Nanobody variants against a plant glutaredoxin domain

A glutamate on one strand of the target, a glutaredoxin domain-containing protein from asterids, is held by both a serine and an arginine of the starting nanobody. Around it lie strand backbone available for hydrogen bonding, nonpolar patches and charged helices. All structures and binding effects described here are computed, and none has been measured.

Target sequence: MVIVTRLVANKAVVIFSKSSCCICHSIRTLICSFGANPTVYELDEHPDGQLIERELKALGCKPCIPSVFIGQELIGGANEIMSMHLRGHLVPMLIKERAIWL

Starting nanobody: QVQLQESGGGLEQAGDSLRLSCAASGLTSSFYYMGWFRQAPGKEREFVAYISTRRGTTYYTNSVKGRFTISRDNAKNTVYLQMNSLKPEDTAVYYCARAANYPYDDSDKAYDYWGQGTQVTVSS

Predicted starting complex, target first:
Amino acid sequence: MVIVTRLVANKAVVIFSKSSCCICHSIRTLICSFGANPTVYELDEHPDGQLIERELKALGCKPCIPSVFIGQELIGGANEIMSMHLRGHLVPMLIKERAIWL
Amino acid sequence: QVQLQESGGGLEQAGDSLRLSCAASGLTSSFYYMGWFRQAPGKEREFVAYISTRRGTTYYTNSVKGRFTISRDNAKNTVYLQMNSLKPEDTAVYYCARAANYPYDDSDKAYDYWGQGTQVTVSS
């Protein structure tokens, strides 16, 4: 079992981040603004951070942060989240995966 | 190395059903999307449907909604397209494809691996 699979299990929203990453903070803030409570892993502070980065790159995450999972599905990075939001798909997905309630 | 192989294409009559299969090998993650596209002669390749690997979330283009069903057998690493109520307009080469990230639009840009295609011909 890869470590990313374990970390996203049973979580509505997971964000892989670094504490020094401004774009990561913006994506976290956006998702929180809809009432979600994402699980955030700061890879620069995580004991397995380098292994997690390697796994994220192998999944196709370029850059490896931010990487956002909703409902244990890889959405992608900042571009994918912003595109999903602008097309009106992000909030409905958060509702569907019970990351927020309306 | 990721390889995708479609099968199950053929000649059918309007109103009939056909099931396409896409066998995948060389995939090392469980976080991706599988899609079907089709290309009729002289036309652009168009999106048909996708399914997510983890949750089985599906999405369909409007012209096939209610007639086509995409599904996945995780044990066999195989994705299916069940095509019911076939129309001559469904005649095309059907391609299986894989996307690493959420395919947030209908374009083929999110898909990085493609099969060779299987011909489906629907006669009236």

Numbering is sequential along each chain, rather than by an antibody scheme. Each variant is built on the running best, initially the starting nanobody.

1. Arg55Pro in CDR2 is combined with Tyr104His in CDR3. Arg55 hydrogen-bonds to target Gln72 and Glu73 and forms a salt bridge with Glu97, while Tyr104 rests on target Glu80 and Ser83. The pair is predicted to reduce affinity and is dropped. No reliable pose emerges. Proline lacks both arginine's charge and a backbone NH, a plausible cost, though histidine may contribute.

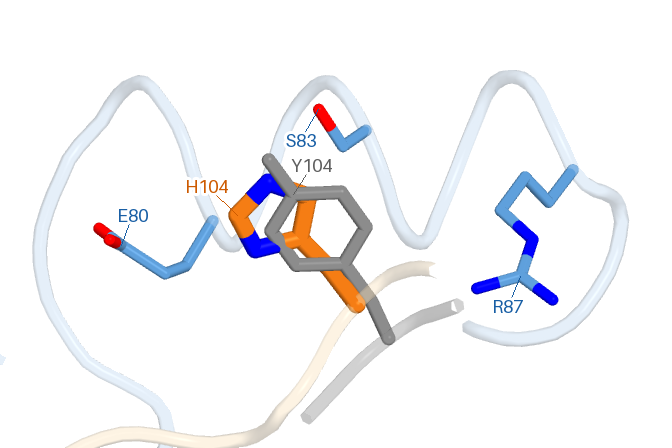
Tyr104His beside target Glu80, Ser83 and Arg87, with the old side chain gray, the new one orange and target residues blue. In every panel, a dashed line is a polar contact in that particular model; the text goes by what most predictions agree on, which may be fewer bonds.

2. Ser52Lys and Asp105Tyr replace a CDR2 serine hydrogen-bonded to target Glu73 and a CDR3 aspartate paired with target Arg87. The binder is expected to bind far more loosely, and neither substitution is kept. Its placement is uncertain. Lysine may be too long for the serine's space, and tyrosine cannot form the salt bridge.

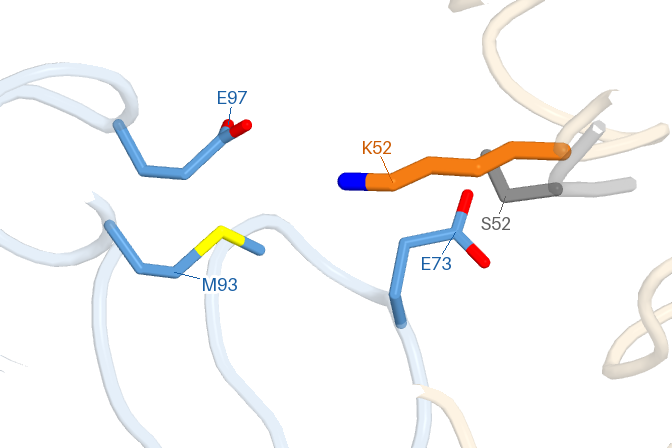
Ser52Lys with target Glu73, Met93 and Glu97.

3. Tyr104Arg alters the residue lying on target Glu80 and Ser83, and Tyr111Phe a CDR3 residue with no lasting target contact. This variant outperforms the running best in the prediction and replaces it. Arg104 packs against Asn79, Glu80 and Ser83 and forms a salt bridge with Glu80, while Phe111 makes no steady contact. Binder Thr57 and Tyr102 gain hydrogen bonds to Lys96 and His89, respectively; Asn101 loses its bond to Glu80, and Tyr102 its packing on Met93. Charge pairing may help, but neither substitution can be credited alone.

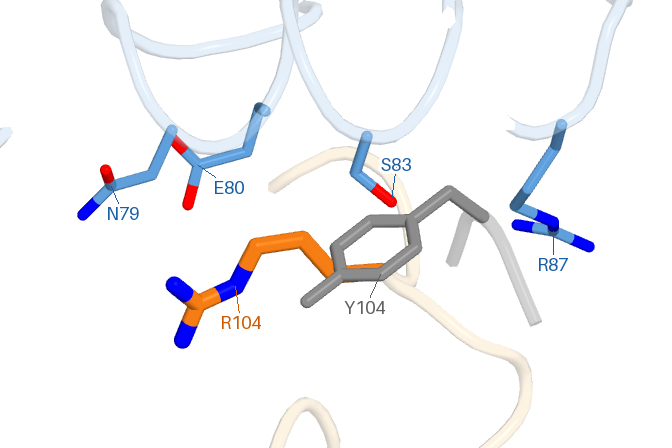
Tyr104Arg with target Asn79, Glu80, Ser83 and Arg87.

4. Tyr102Arg changes a CDR3 residue that pairs backbone to backbone with target Ile75, packs on Ile75, Glu80 and Met84, and hydrogen-bonds to Arg87 and His89. The computed effect is strongly detrimental, so tyrosine stays. The variant has no dependable pose. Arginine probably suits this partly nonpolar site less well than an aromatic ring, and brings a like charge near Arg87.

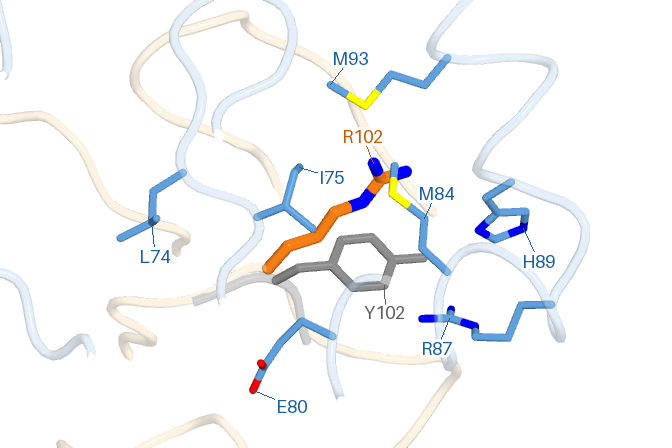
Tyr102Arg overlaid on the earlier design's pose, with target Ile75, Met84, Arg87 and His89.

5. Thr57Lys, at a CDR2 residue hydrogen-bonded to target Lys96, accompanies Tyr102Ser, at the ring lying on Ile75 and Met84. The modelled complex is greatly destabilized, and the pair is discarded. No clear binding geometry results. Repulsion between the lysines and loss of the ring's packing are both possible causes.

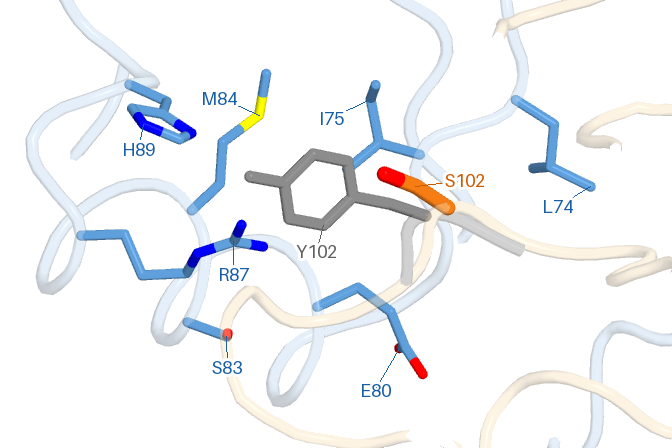
Tyr102Ser laid onto the earlier design's pose, with target Ile75, Met84 and His89.

6. Arg54Phe replaces a CDR2 arginine that hydrogen-bonds to the backbone of target Gln72. The change is predicted to lower affinity sharply and is not retained. The model cannot place the binder confidently. A phenyl ring donates no hydrogen bond and lacks the positive charge that may suit nearby Glu73.

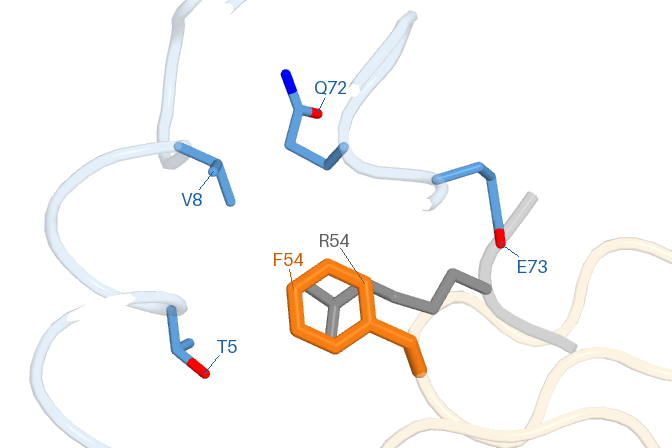
Arg54Phe with target Thr5, Val8, Gln72 and Glu73.

7. Asp106Gln neutralizes a CDR3 aspartate that forms a salt bridge with target Arg87. The binder is expected to bind about as before, and the running best keeps its aspartate. Gln106 only grazes Arg87, which suggests that this particular salt bridge adds little.

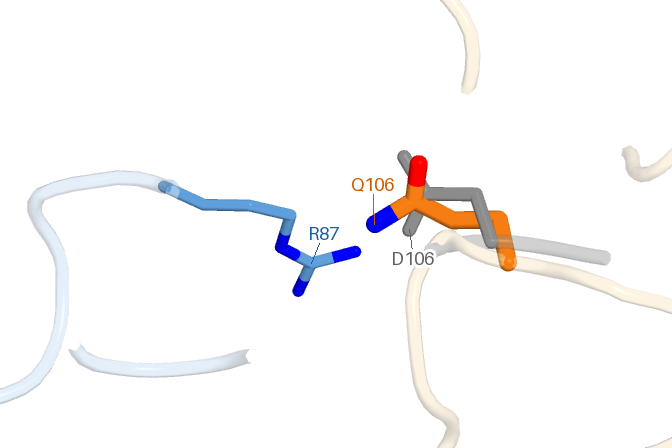
Asp106Gln with target Arg87.

8. Arg54Leu puts an aliphatic side chain at the position bonded to the target's Gln72 backbone. The variant falls far below the running best in the prediction and is set aside. Its pose is unresolved. Since leucine and phenylalanine fare alike, nonpolar bulk seems a poor substitute for arginine's charge and hydrogen bonding.

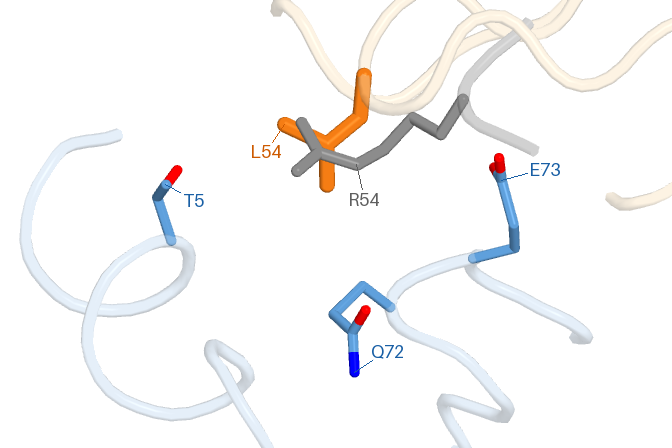
Arg54Leu with target Thr5, Gln72 and Glu73.

9. Arg55Gln is paired with Tyr102Leu. Arg55 lies against target Gly71 and Glu73 and bridges to Glu97, while Tyr102 reaches from Ile75 to His89. The predicted effect is severely detrimental, and both original residues remain. No trustworthy pose is found. Glutamine gives up the charge and leucine the ring and hydroxyl, and either loss could be responsible.

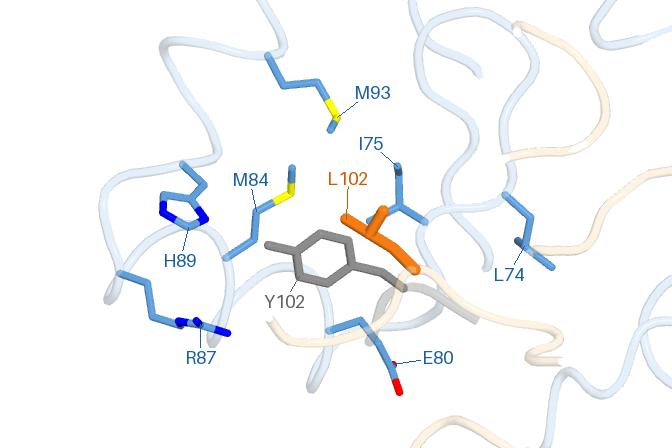
Tyr102Leu with target Ile75, Met84, Arg87 and His89.

10. Phe31Leu in CDR1 comes with Pro103Arg in CDR3. Phe31 nestles among target Thr5, Val8, Leu59, Phe69 and Gln72, and the Pro103 backbone hydrogen-bonds to Arg87. In the model the complex is much less stable, so the pair is dropped. The binder's position is uncertain. Leucine may underfill the nonpolar patch, while arginine may loosen the loop and repel Arg87.

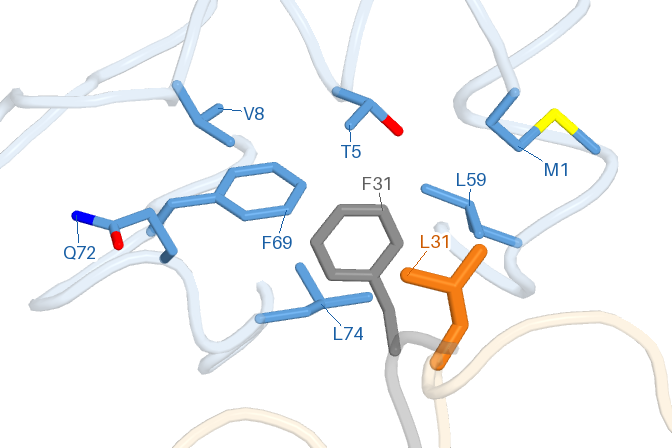
Phe31Leu overlaid on the earlier design's pose, with target Thr5, Val8, Leu59 and Phe69.

11. Pro103Gln and Arg104Asn change the proline bonded to target Arg87 and the arginine that lies along Asn79, Glu80 and Ser83. Together they are predicted to reduce affinity markedly, and neither is carried forward. No convincing pose is obtained. A more flexible loop or the shorter reach of asparagine could explain the loss.

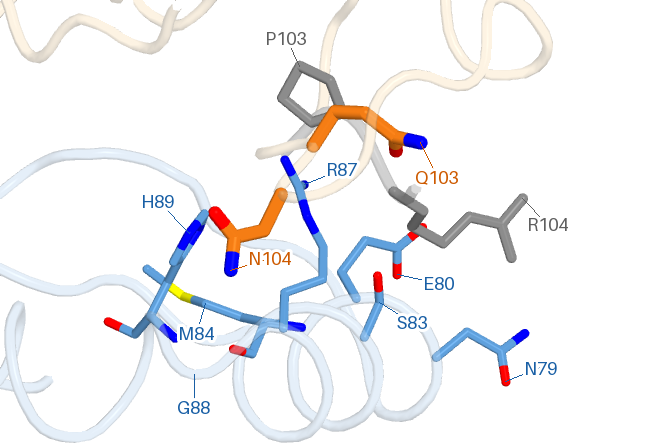
Pro103Gln and Arg104Asn laid onto the earlier design's pose, with target Glu80, Ser83 and Arg87.

12. Tyr102Asp and Arg104Glu introduce acids where the binder packs on target Ile75 and Met84 and pairs with Glu80. Binding is expected to be far looser, and the running best stands. The pose is again undetermined. Both carboxylates would lie near Glu80, and aspartate is probably a poor cover for nonpolar side chains.

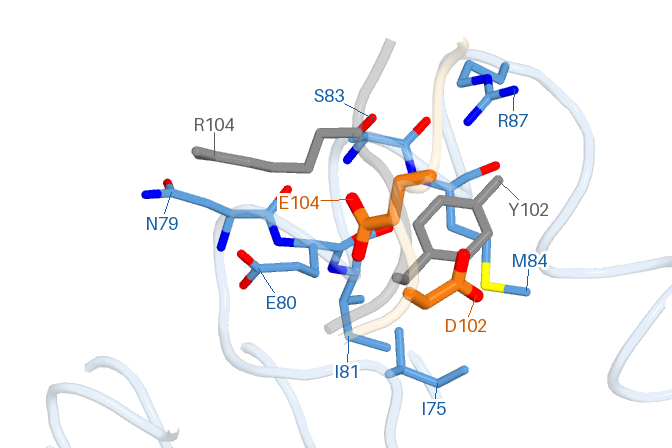
Tyr102Asp and Arg104Glu overlaid on the earlier design's pose, with target Ile75, Glu80, Met84 and Arg87.

13. Tyr102Ser and Arg104Asn shorten the same two side chains, which meet target Met84 and Glu80, respectively. The variant is predicted to underperform the running best by a wide margin and is discarded. Ser102 still packs on Ile75 and makes backbone bonds with Leu74 and Ile75, while Asn104 hydrogen-bonds to Ser83 and His89. The Met84 packing, the Glu80 salt bridge and binder Thr57's bond to Lys96 disappear. Backbone pairing apparently cannot compensate for these losses.

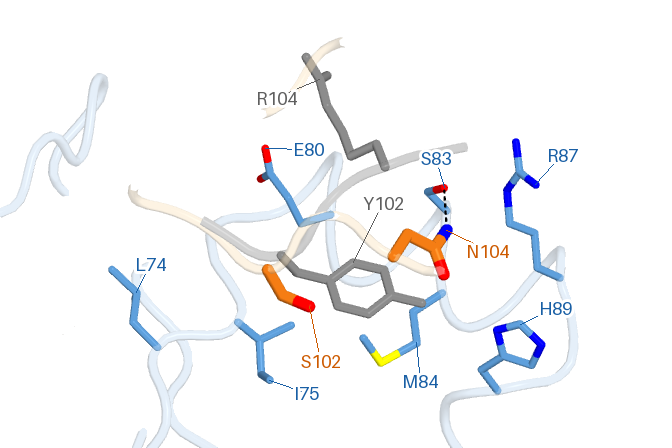
Tyr102Ser and Arg104Asn with target Leu74, Ile75, Glu80, Ser83 and His89.

14. Phe31Arg replaces the ring on target Val8, Leu59 and Phe69, and Asn101Gly removes a CDR3 side chain from a position that hydrogen-bonds to the Gly60 backbone and touches Glu80. The computed effect is highly detrimental, and neither is kept. No reliable arrangement emerges. Burying a charge in the nonpolar patch is likely costly, and glycine may leave a gap.

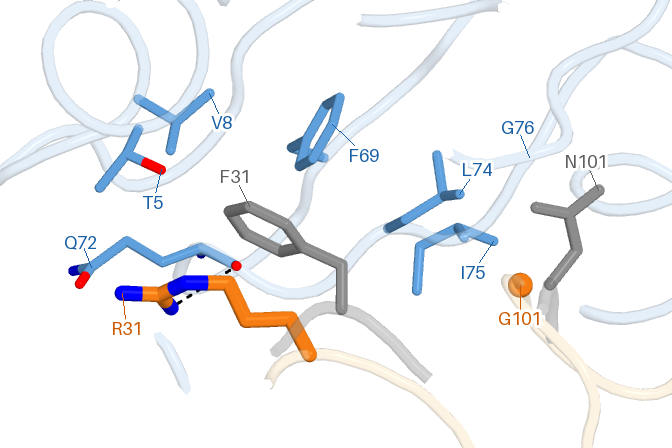
Phe31Arg and Asn101Gly with target Val8, Phe69, Leu74 and Gly76.

15. Asn101Phe exchanges the amide beside target Gly60 and Glu80 for an aromatic ring. The modelled complex is stabilized, and this variant becomes the running best. Phe101 packs on Gly60, Cys61, Leu74, Gly76 and Glu80. Binder Phe31 also gains contact with Val4, and Arg54 a backbone hydrogen bond to Glu73. The glycines probably leave room for a flat ring, whose packing outweighs the lost hydrogen bond.

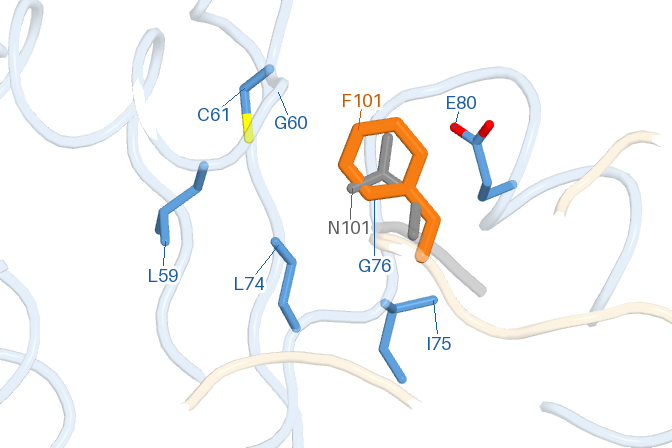
Asn101Phe with target Gly60, Cys61, Leu74, Gly76 and Glu80.

16. Arg104Tyr restores the starting residue at a position where arginine now hydrogen-bonds to target Ser83 and rests on Arg87. The change is predicted to be roughly neutral for affinity, so the running best is unchanged. Tyr104 packs on Ser83 and Arg87. With Phe101 present, either large side chain seems able to cover this helix, and positive charge appears unnecessary.

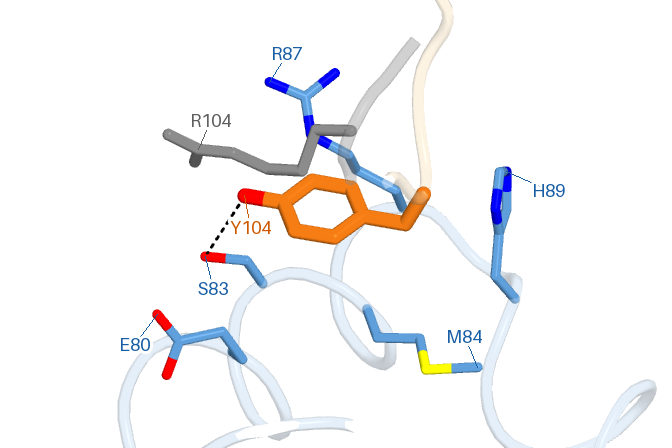
Arg104Tyr with target Glu80, Ser83 and Arg87.

17. Arg104Tyr, at the residue touching target Ser83 and Arg87, is combined with Ala110Leu, at a CDR3 position without steady target contact. The binder is expected to bind far more tightly, and both substitutions are adopted. Tyr104 packs on Glu80, Ser83 and Arg87, whereas Leu110 makes no lasting contact. Because Arg104Tyr alone changes little, the gain appears to need Leu110, perhaps together with the tyrosine. The contacts do not readily explain it, though leucine may brace the loop.

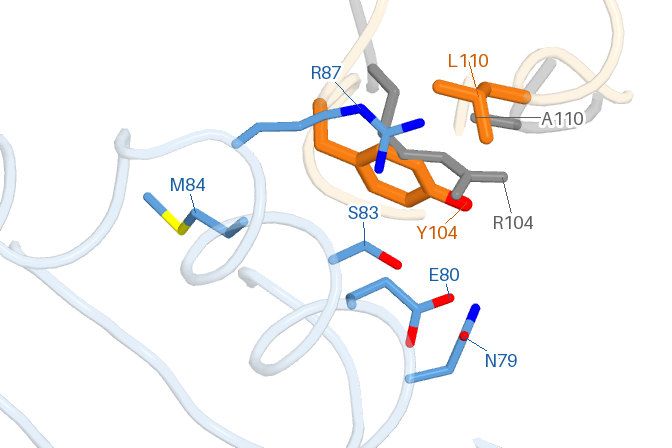
Arg104Tyr and Ala110Leu with target Glu80, Ser83, Met84 and Arg87.

Variant 17 is the best design overall, with a confidently modelled interface and predicted binding far better than that of the starting nanobody. Its net substitutions are Asn101Phe, Ala110Leu and Tyr111Phe.

Final nanobody: QVQLQESGGGLEQAGDSLRLSCAASGLTSSFYYMGWFRQAPGKEREFVAYISTRRGTTYYTNSVKGRFTISRDNAKNTVYLQMNSLKPEDTAVYYCARAAFYPYDDSDKLFDYWGQGTQVTVSS

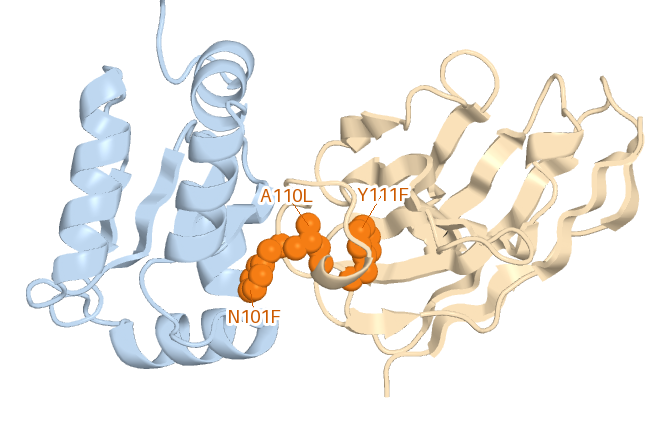
The final complex, with the target pale blue, the binder pale orange and side chains that differ from the start as orange spheres.

The predictions favor a binder that sets aromatic rings around the target's Glu73 to Gly76 strand. Phe101 covers Gly60, Cys61 and Leu74. Tyr102 pairs with the Ile75 backbone, packs on Met84 and Met93 and hydrogen-bonds to His89. Phe31 fills the patch around Val8, Leu59 and Phe69, although it is only ever changed alongside another residue. Polar partners complete the interface: binder Tyr33 for the Leu74 backbone, Ser52 and Arg54 for Glu73, Arg55 for Glu73 and Glu97, and Asp105 for Arg87. Position 104 accepts tyrosine or arginine, Asp106 appears dispensable, and leucine is favored at 110 alongside Tyr104, despite lying off the interface.

The predictions most clearly disfavor nonpolar replacements for Arg54 and arginine in place of Tyr102. On the weaker evidence of paired substitutions, they also argue against smaller or charged residues at binder positions 31 and 102, short or acidic ones at 104, lysine at 52 or 57, and the loss of Arg55, Pro103 or Asp105.